Engineer: The target is Doc, the toxin of the Phd–Doc toxin–antitoxin pair. The site is a patch of helices and adjoining loops, and the binder is a nanobody.

The target sequence: MAVEYIEPEQALALITKLGLHVRDEGLLFSALARPPAGMFGVDAYPSFEEKAAALISSLAQNHALFDGNKRISLYLTFIFIELNGFTVTFTNDEAFDLVLAVAQSRMDLTEIAQTIAAHIR

The starting nanobody: QVQLQESGGGLVQPGGSLRLSCAASGFPSSNVGMSWVRQAPGEGREWVSSIFSVEDLTYYADSVKGRFTIARDNVKNTLYLLMDSLKSDDTAVYYCARLAGRDLKYSSWGQGTQVTVSS

Folding the sequences together gives this model.
């Protein structure tokens, strides 16, 4: 099953629509490249939920934008989930709690992936 | 019962335009991810365009970028595909689909509407 990944153009379009500003395009594009990452033909993040976890954690933590890094991390992750045919079931409070915990490095990748798995259908 | 009904297809000359419609019933169409998918004769289904729940962000296949526009009307509960500069390669049955679940194969599909581009 082929996973569809967010293209840099899509991420930039959303950032512009939200009135946000990229500080470091290299960090933004590096975060977008984490989900498909792998070595010697082996995915670094084999499951879809692990790929989503890699995406949200990279975006929330690497400060690619001047402002709104948590908001963009959440929105691009939800787009990634929808792009791959899932429906996001997080409430606003659940989504906020997740991204705050992720940004503060209070969750490891497995915990993030499990939380995402519990909130998509 | 969720139902999707495509319409607006037809025969058009190269360079022409069409507007496809997808009437949704059995669920509110607003704020859910929706897609257009097409299938040419003897080929598999090809994703064309999506409109996402987040900020109504739109996404297009490279083959249609700049020529097609996806839109929706929340009052009419209707999804649209505005097709300009049509080419013979655009000839296909066009389906709308609601993105749902973990597998697009389980999404609801309409019956499709035929678009034929020929001189």
């Amino acid at each position: 099953m082929a996973v569809e990944y967010i293209e840099p153009e899509q991420a930039l379009a959303l950032i512009t629509k939200l009135g946000l500003h990229v500080r470091d395009e290299g960090l933004l594009f590096s975060a977008l490249a984490r989900p498909p990452a792998g070595m010697f033909g082996v995915d670094a993040y084999p499951s879809f939920e692990e790929k989503a976890a890699a995406l949200i954690s990279s975006l929330a933590q690497n400060h690619a934008l001047f402002d709104g890094n948590k908001r963009i991390s959440l929105y691009l992750t939800f787009i990634f989930i929808e792009l791959n045919g899932f429906t996001v079931t997080f409430t606003n409070d659940e989504a906020f709690d997740l991204v705050l915990a992720v940004a503060q490095s209070r969750m490891d990748l497995t915990e993030i992936a499990q939380t995402i798995a519990a909130h998509i259908r | 019962q969720v139902q999707l009904q495509e319409s607006g297809g037809g025969l058009v000359q190269p360079g022409g335009s069409l507007r496809l419609s997808c009437a949704a019933s059995g669920f509110p169409s607003s704020n859910v991810g929706m897609s257009w998918v097409r299938q040419a004769p003897g080929e598999g289904r090809e994703w064309v365009s999506s409109i996402f729940s987040v900020e109504d962000l739109t996404y297009y296949a490279d083959s249609v970028k700049g020529r097609f526009t996806i839109a929706r009307d929340n009052v009419k509960n209707t999804l649209y595909l505005l097709m300009d500069s049509l080419k013979s390669d655009d000839t296909a049955v066009y389906y709308c689909a609601r993105l749902a679940g973990r597998d697009l194969k389980y999404s609801s599909w309409g019956q499709g509407t035929q678009v034929t581009v020929s001189s």

Both chains are numbered sequentially, with no antibody scheme. How do they meet?

Analyst: Every structure and outcome here is computed, and none comes from a binding experiment. In the binder's CDR2, Phe52 rests on the target's Ile79 and Leu83, Val54 on Tyr75 and Ile79, and Tyr59 on Gln10 and Leu83. Binder Ser53 hydrogen-bonds to Doc's Glu82 through backbone and side chain. Binder Glu55 lies against Doc's Leu14, Lys17, Leu18 and Tyr75, with a backbone hydrogen bond to Lys17. In CDR3, Leu99 leans on Doc's Glu82.

Engineer: The first round puts tyrosine in place of Arg102, in CDR3. How does that compare with the parent, meaning the best design so far?

Analyst: It ranks lower, so the starting design stays. Arg102 has no stable contact with Doc at this stage, and the model cannot place the variant with confidence, so the contacts don't explain the drop.

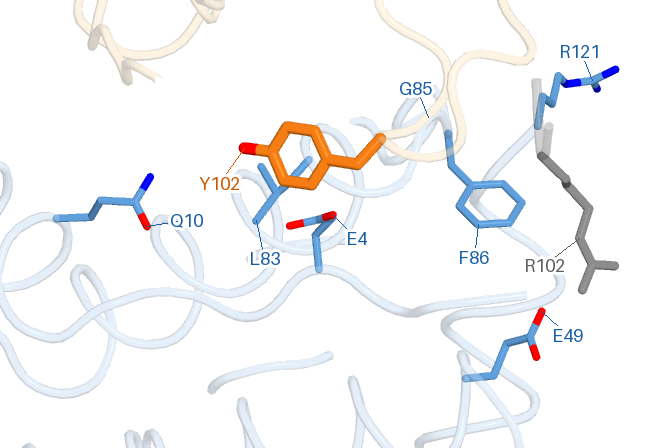
Tyrosine (orange) in place of Arg102 (gray), overlaid on the parent's pose, with target residues including Glu4, Leu83 and Gly85 in blue. Here and below, any dashes link polar atoms that lie close in one sampled model; the discussion ignores those that don't recur across predictions.

Engineer: What about tyrosine in place of Val32 in CDR1, with leucine in place of Asp103 and arginine in place of Lys105 in CDR3?

Analyst: That is a far better predicted binder, and it becomes the parent. None of the old residues holds a steady contact. Now Tyr32 rests on Doc's Thr87, Leu103 lies against Doc's Glu4, and Arg105 meets Doc's Met1 while hydrogen-bonding to the backbone of Ala2. Removing an aspartate near Glu4 may ease charge repulsion and let CDR3 settle along the target's N-terminus, but the three changes share the credit.

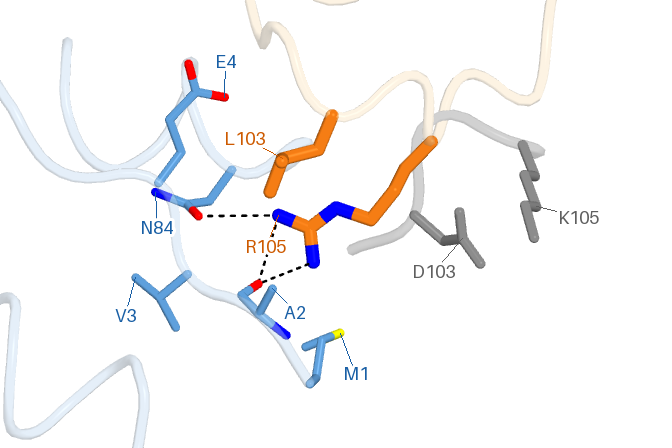
Arginine in place of Lys105 and leucine in place of Asp103, with the earlier binder overlaid on the new pose near Doc's Met1, Ala2 and Glu4.

Engineer: And lysine in place of Tyr59, in CDR2?

Analyst: It ranks far lower and is dropped. In the parent, Tyr59 hydrogen-bonds to Doc's Glu7 and lies against Gln10, while the variant has no reliable pose. Lysine might seem suited to a nearby glutamate, but covering Gln10 may call for an uncharged side chain.

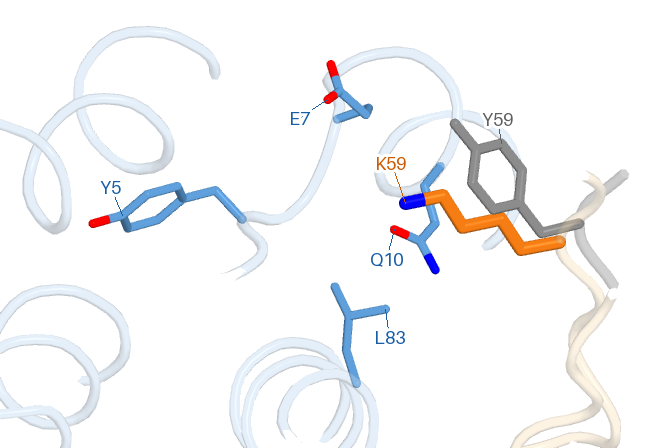
Lysine in place of Tyr59, beside Doc's Glu7, Gln10 and Leu83.

Engineer: How does tyrosine in place of Leu99, in CDR3, fare?

Analyst: The change is predicted to strengthen binding and is carried forward. Leucine only grazes Doc's Glu82 and Gly85, whereas tyrosine settles onto Gly85. A glycine leaves its backbone exposed, which probably offers a good surface for a flat ring.

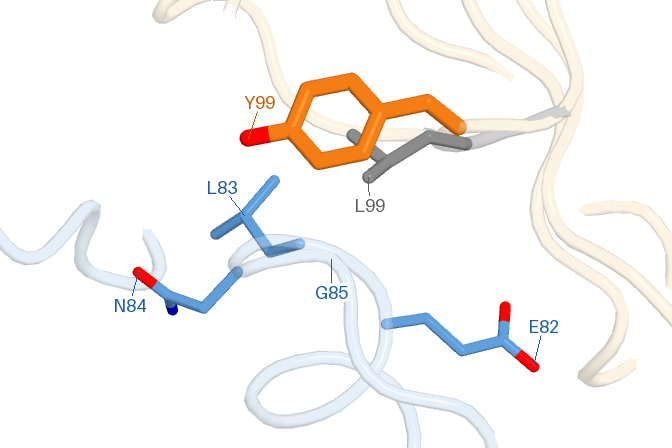
Tyrosine in place of Leu99, beside Doc's Glu82 through Gly85.

Engineer: Staying in CDR3, what of phenylalanine in place of Tyr99 and glutamate in place of Leu103?

Analyst: By the model, that variant is far less likely to bind, so the parent stands. Phe99 leaves Doc's Gly85 and only brushes Glu82. Leu103 lies on Doc's Ala2 and Glu4, with a backbone hydrogen bond to Glu4, but Glu103 just skims Met1. Binder Arg102 loses its backbone bond to Glu4 and its salt bridge with Glu7, and binder Leu57 leaves Ala13, although Glu55 regains its bond to Doc's Lys17. Repulsion from the acidic N-terminal stretch is plausible, but the missing hydroxyl could matter too.

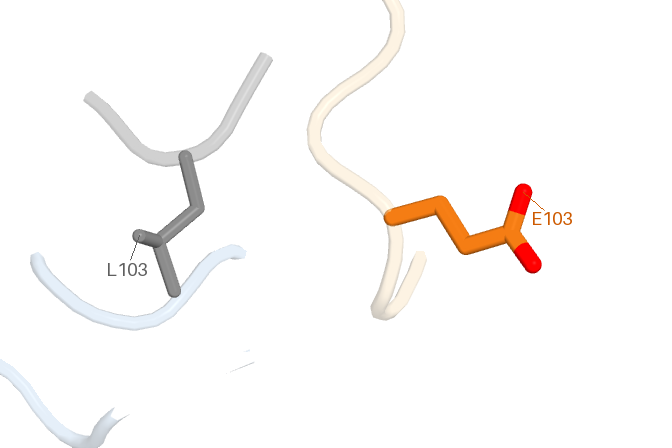
Glutamate in place of Leu103, with the parent overlaid on the variant's pose and no target residue near enough to draw.

Engineer: What does serine in place of Gly101, in the same loop, do?

Analyst: It ranks lower and isn't kept. Gly101 sits lightly against Doc's Glu4, Glu82 and Leu83. Serine adds a hydrogen bond to Glu4, but binder Arg102 stops resting on that residue, and binder Leu103 loses both its contact with Ala2 and its backbone bond to Glu4. The new bond seems to cost the neighbours their fit.

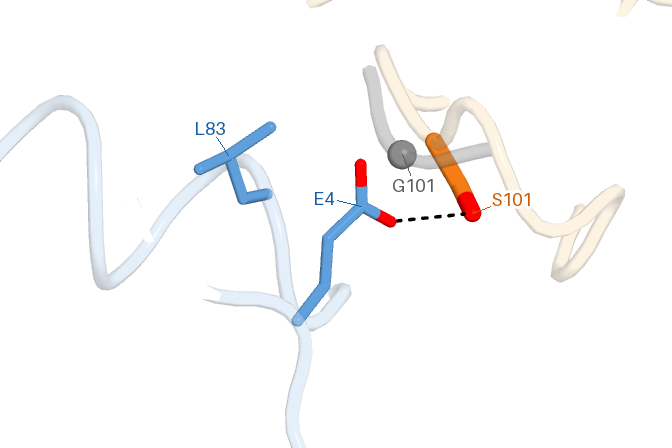
Serine in place of Gly101, near Doc's Glu4 and Leu83.

Engineer: This round spans all three CDRs: tyrosine in place of Gly33, phenylalanine in place of Tyr59 and glycine in place of Tyr99. What happens?

Analyst: Predicted binding weakens sharply, and the parent is retained. No dependable pose emerges. The changes put a ring where Gly33 sits close to Doc's Glu82, remove the hydroxyl that can bond to Doc's Glu7, and take away the ring covering Doc's Gly85. Any of these could contribute.

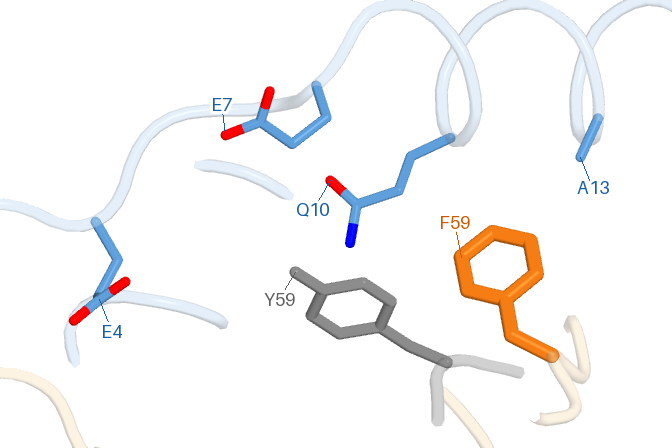
Phenylalanine in place of Tyr59, near Doc's Glu7, Gln10 and Ala13.

Engineer: And isoleucine in place of Gly101 in CDR3?

Analyst: That makes a far poorer predicted binder, and it is set aside. The model cannot settle on a pose. Glycine only just meets Doc's Glu4, Glu82 and Leu83, so a branched side chain may crowd them or distort the loop. That would fit the milder loss with the smaller serine.

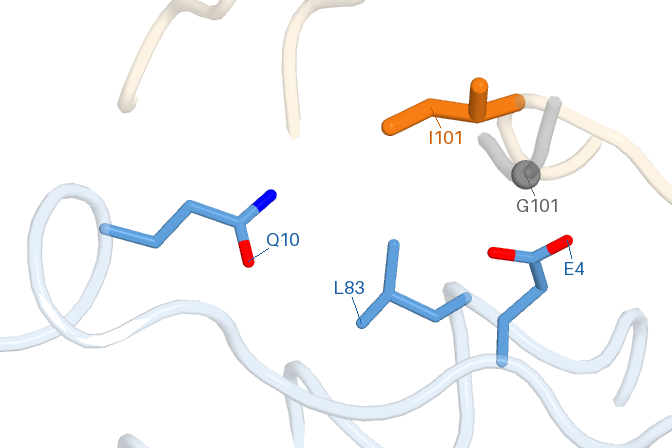
Isoleucine in place of Gly101, with Doc's Glu4, Gln10 and Leu83.

Engineer: How about phenylalanine in place of Val54 in CDR2, plus lysine in place of Arg105 in CDR3?

Analyst: The pair ranks far lower, and neither is kept. In the parent, Val54 nestles against Doc's Tyr75 and Ile79, and Arg105 bonds to the backbone of Doc's Ala2. The variant's placement is uncertain. A ring may be too large for valine's spot on the helix, but its effect can't be separated from lysine's.

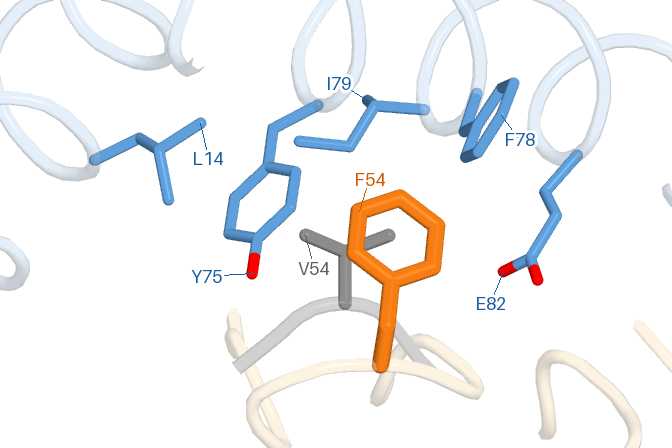
Phenylalanine in place of Val54, beside Doc's Tyr75, Phe78 and Ile79.

Engineer: What comes of arginine in place of Leu104, in CDR3?

Analyst: It is predicted to weaken binding greatly, so leucine stays. Leu104 has no lasting contact with Doc. Arginine there merely brushes Doc's Met1, while the neighbouring Arg105 loses its bond to the backbone of Doc's Ala2. Leucine may help shape the loop, which would let it matter without touching the target.

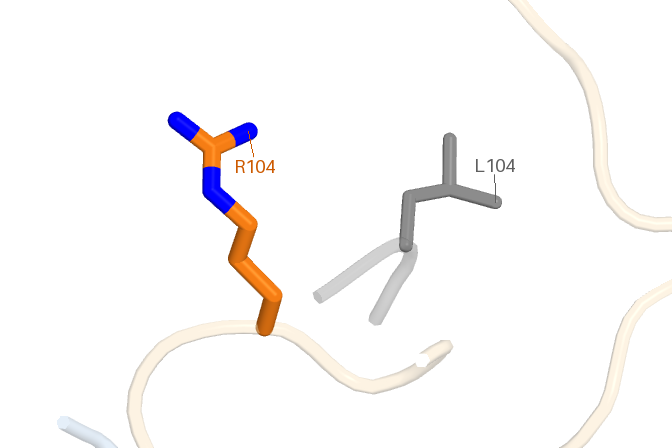
Arginine in place of Leu104, with the parent overlaid on the variant's pose and no target residue within drawing range.

Engineer: Next are tyrosine in place of Glu55 and leucine in place of Tyr59 in CDR2, with lysine in place of Arg105 in CDR3. Where does that land?

Analyst: It ranks lower, leaving the parent as it is. Glu55 spans Doc's Leu14, Lys17, Leu18 and Tyr75, but Tyr55 keeps only Leu18. Leu59 still covers Doc's Gln10 but cannot bond to Glu7, while Lys105 preserves the bond to Doc's Ala2. Elsewhere in the binder, Leu57 shifts from the target's Ala13 to Ile79, Arg102 loses its salt bridge with Glu7, and Leu103 leaves Ala2. The losses are too scattered to pin on one change.

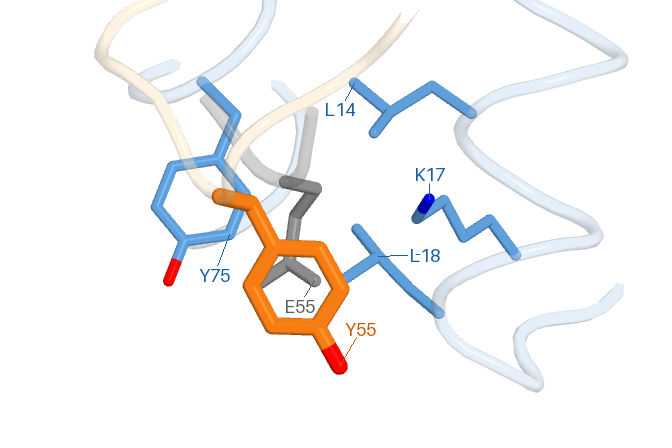
Tyrosine in place of Glu55, among Doc's Leu14, Lys17, Leu18 and Tyr75.

Engineer: Within CDR2, what about asparagine in place of Leu57 and methionine in place of Tyr59?

Analyst: By the model, this variant is more likely to bind, and it becomes the parent. Leu57 lies on Doc's Ala13 and Leu14, whereas Asn57 hydrogen-bonds to Gln10 and meets Ile79. Met59 stays on Doc's Gln10 while giving up tyrosine's bond to Glu7. Binder Glu55 gains a backbone bond to Lys17 and binder Tyr99 a hydrogen bond to Glu4, though Arg102 rests less closely on that glutamate. An amide partner and a flexible nonpolar neighbour may together suit Gln10.

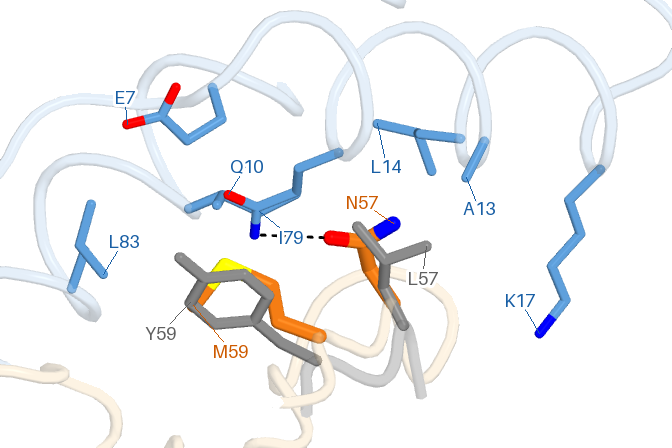
Asparagine in place of Leu57 and methionine in place of Tyr59, near Doc's Gln10, Ala13, Leu14 and Ile79.

Engineer: And leucine in place of Asn57 in CDR2, with serine in place of Gly101 in CDR3?

Analyst: That ranks far lower and is discarded. Leu57 returns to Doc's Ala13 and Leu14, giving up Gln10 and Ile79. Ser101 bonds to the backbone of Doc's Leu83 and touches Asn84, and binder Met59 also reaches Leu83, but Tyr99 loses its bond to Doc's Glu4. The added contacts apparently don't make up for those they displace.

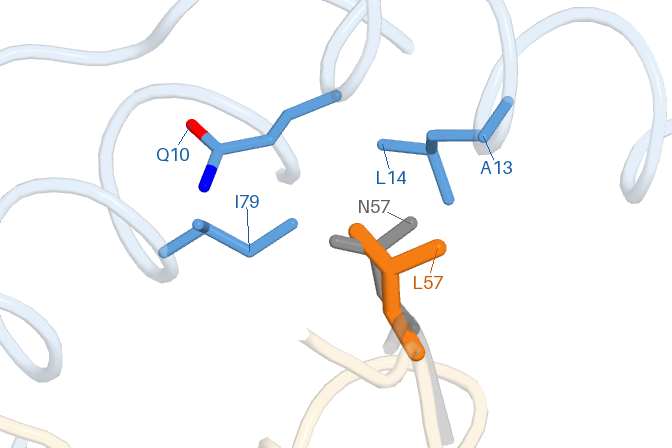
Leucine in place of Asn57, with Doc's Gln10, Ala13, Leu14 and Ile79.

Engineer: What follows from serine in place of Gly33 in CDR1, with valine in place of Tyr99 and aspartate in place of Arg102 in CDR3?

Analyst: A much poorer predicted binder, so the parent holds. The variant has no trustworthy pose. In the parent, Arg102 forms salt bridges with Doc's Glu4 and Glu7, bonds to Glu4 through its own backbone, and bonds to the backbone of Tyr5. Aspartate would face those acids with a like charge. But valine also removes the ring serving Doc's Glu4 and Gly85, and serine adds bulk near Glu82, so charge reversal is only one candidate.

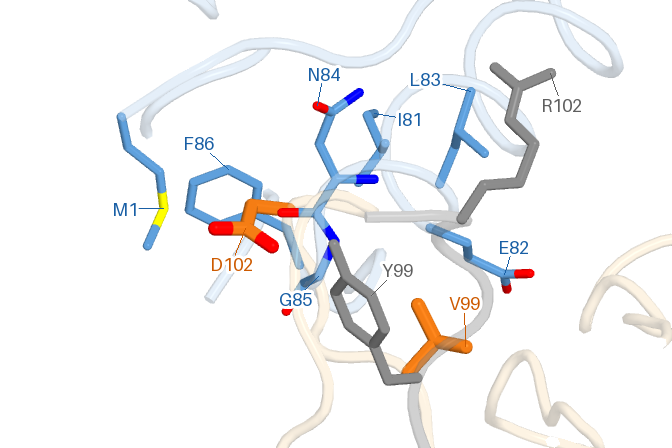
Valine in place of Tyr99 and aspartate in place of Arg102, overlaid on the parent's pose, with Doc's Met1, Glu82 and Gly85.

Engineer: Take tyrosine in place of Met59 in CDR2, with glycine in place of Tyr99 and arginine in place of Leu103 in CDR3. How does it do?

Analyst: It ranks lower and isn't carried forward. Tyr59 touches Doc's Glu7 as well as Gln10, and Arg103 keeps leucine's contacts with Doc's Ala2 and Glu4, including the backbone bond. Binder Arg102 gains packing against Glu4, and Arg105 a bond to Doc's Asn84. However, Gly99 loses tyrosine's hold on Glu4 and Gly85, and Tyr32 leaves Doc's Thr87. Uncovering that target loop may explain the drop.

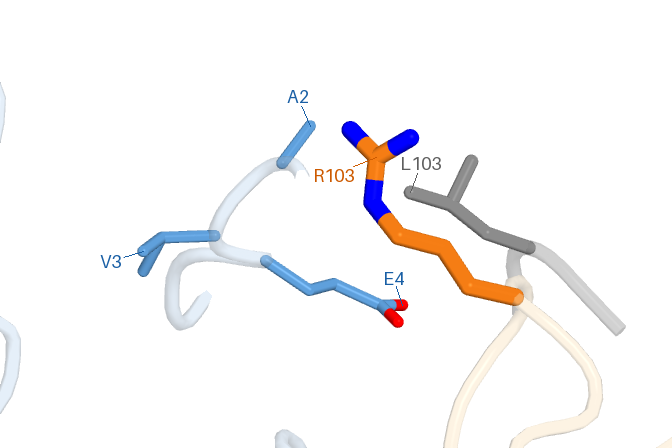
Arginine in place of Leu103, alongside Doc's Ala2, Val3 and Glu4.

Engineer: What of phenylalanine in place of Tyr32 in CDR1, with proline in place of Gly101 and lysine in place of Arg105 in CDR3?

Analyst: The model makes it far less likely to bind, and the parent remains. With no credible pose, the fate of the contacts with Doc's Thr87, Met1 and Ala2 is unknown. Proline restricts the backbone where glycine passes Doc's Glu4 and Leu83, which fits the other losses at that position, though this round doesn't isolate it.

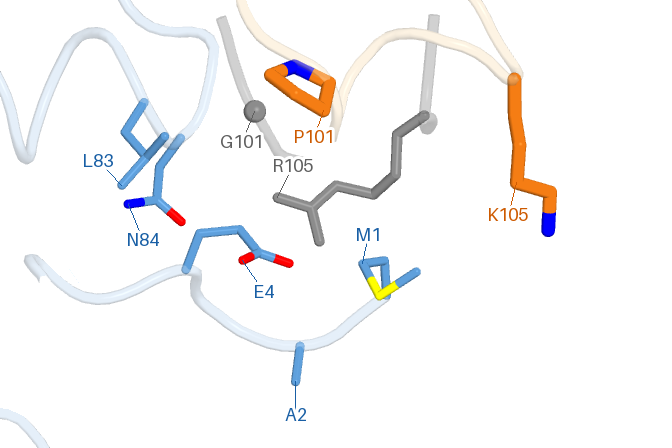
Lysine in place of Arg105 and proline in place of Gly101, near Doc's Met1, Ala2, Glu4 and Leu83.

Engineer: Here is one change per CDR: isoleucine in place of Tyr32, lysine in place of Ser53 and leucine in place of Arg105. The result?

Analyst: It ranks far lower, and none is kept. The model can't position it reliably. Lysine could attract Doc's Glu82, but is probably too long to copy serine's close hydrogen bonding there. Leucine's side chain cannot bond to Doc's Ala2, and isoleucine lacks the ring that covers Doc's Thr87. Their separate costs are unresolved.

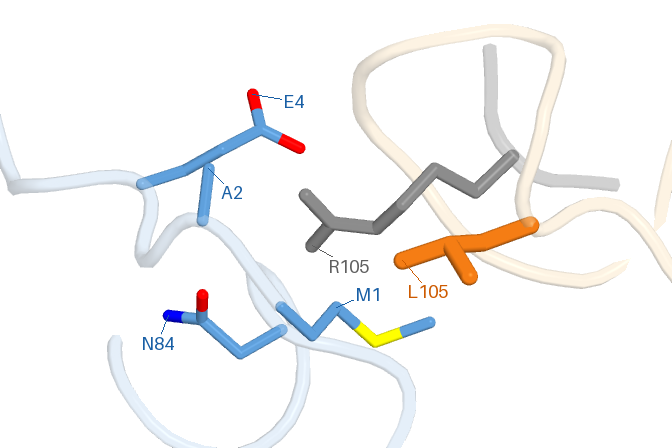
Leucine in place of Arg105, overlaid on the parent's pose near Doc's Met1, Ala2, Glu4 and Asn84.

Engineer: And threonine in place of Asp56 in CDR2, with tyrosine in place of Leu103 in CDR3?

Analyst: Binding is predicted to be much weaker, so the parent stays. Asp56 only skims Doc's Lys17, while Leu103 lies along Doc's Ala2 and Glu4. A rigid ring might fit there less well than leucine or arginine, but the variant's pose is uncertain, and threonine could also disturb CDR2.

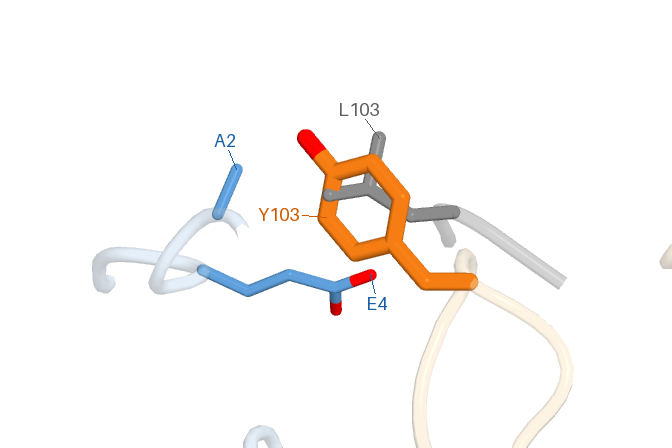
Tyrosine in place of Leu103, beside Doc's Ala2 and Glu4.

Engineer: What does serine in place of Gly101 in CDR3 do alone on this parent?

Analyst: It ranks lower, so glycine stays. Where glycine lightly touches Doc's Glu4 and Leu83, serine bonds to Glu4 and to the Leu83 backbone. Binder Tyr99 loses its own bond to Glu4, again suggesting that a side chain here unsettles its neighbours. The drop is larger when leucine also replaces Asn57, which suggests that asparagine contributes.

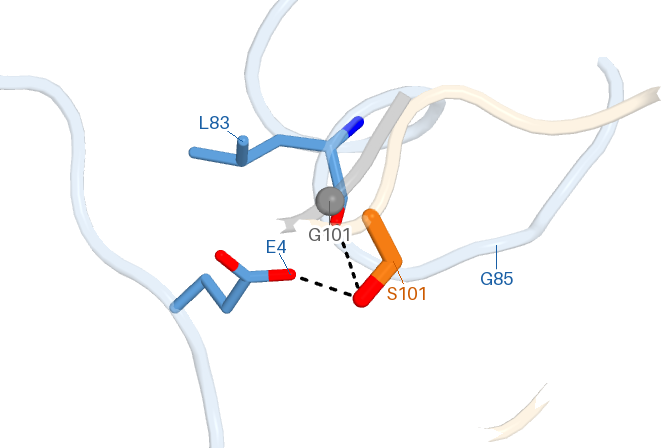
Serine in place of Gly101, with Doc's Glu4, Leu83 and Gly85.

Engineer: Which design ranks highest overall?

Analyst: The parent from round twelve, a far better predicted binder than the start. It carries Tyr32, Asn57, Met59, Tyr99, Leu103 and Arg105. Its interface is confidently modelled and also includes a salt bridge from framework Lys65 to Doc's Glu9.

Its sequence: QVQLQESGGGLVQPGGSLRLSCAASGFPSSNYGMSWVRQAPGEGREWVSSIFSVEDNTMYADSVKGRFTIARDNVKNTLYLLMDSLKSDDTAVYYCARYAGRLLRYSSWGQGTQVTVSS

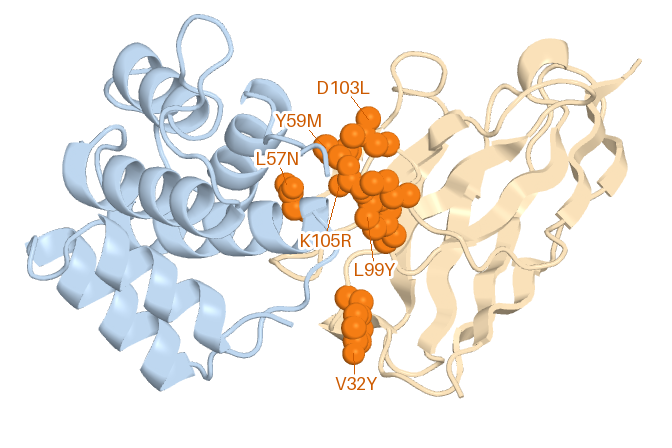
The whole final complex, with Doc in pale blue, the nanobody in pale orange and side chains that differ from the start as orange spheres.

Engineer: So what does Doc want from a binder?

Analyst: On the helices, the predictions favor a closely fitted CDR2. Nonpolar Phe52 and Val54 cover the patch around Doc's Ile79, small polar Ser53 bonds to Doc's Glu82, and Glu55 stretches across Doc's Leu14, Leu18 and Tyr75. An amide at binder position 57 and an uncharged side chain at 59 suit Doc's Gln10.

On the loops, they favor tyrosines at binder positions 32 and 99, over Doc's Thr87 and Gly85. Along the N-terminus, they favor arginine at 102 for Doc's Glu4 and Glu7, leucine at 103 against Ala2 and Glu4, and arginine at 105 for the Ala2 backbone. Several of these preferences rest on grouped changes or on contacts alone.

The predictions argue against lysine at binder position 59 and, less directly, against acids at 102 or 103 and extra bulk at 33, 53 or 54. They also favor leaving Gly101 and Leu104 alone: both make little or no contact with Doc, yet every variant that replaces either ranks lower, even when it adds a hydrogen bond.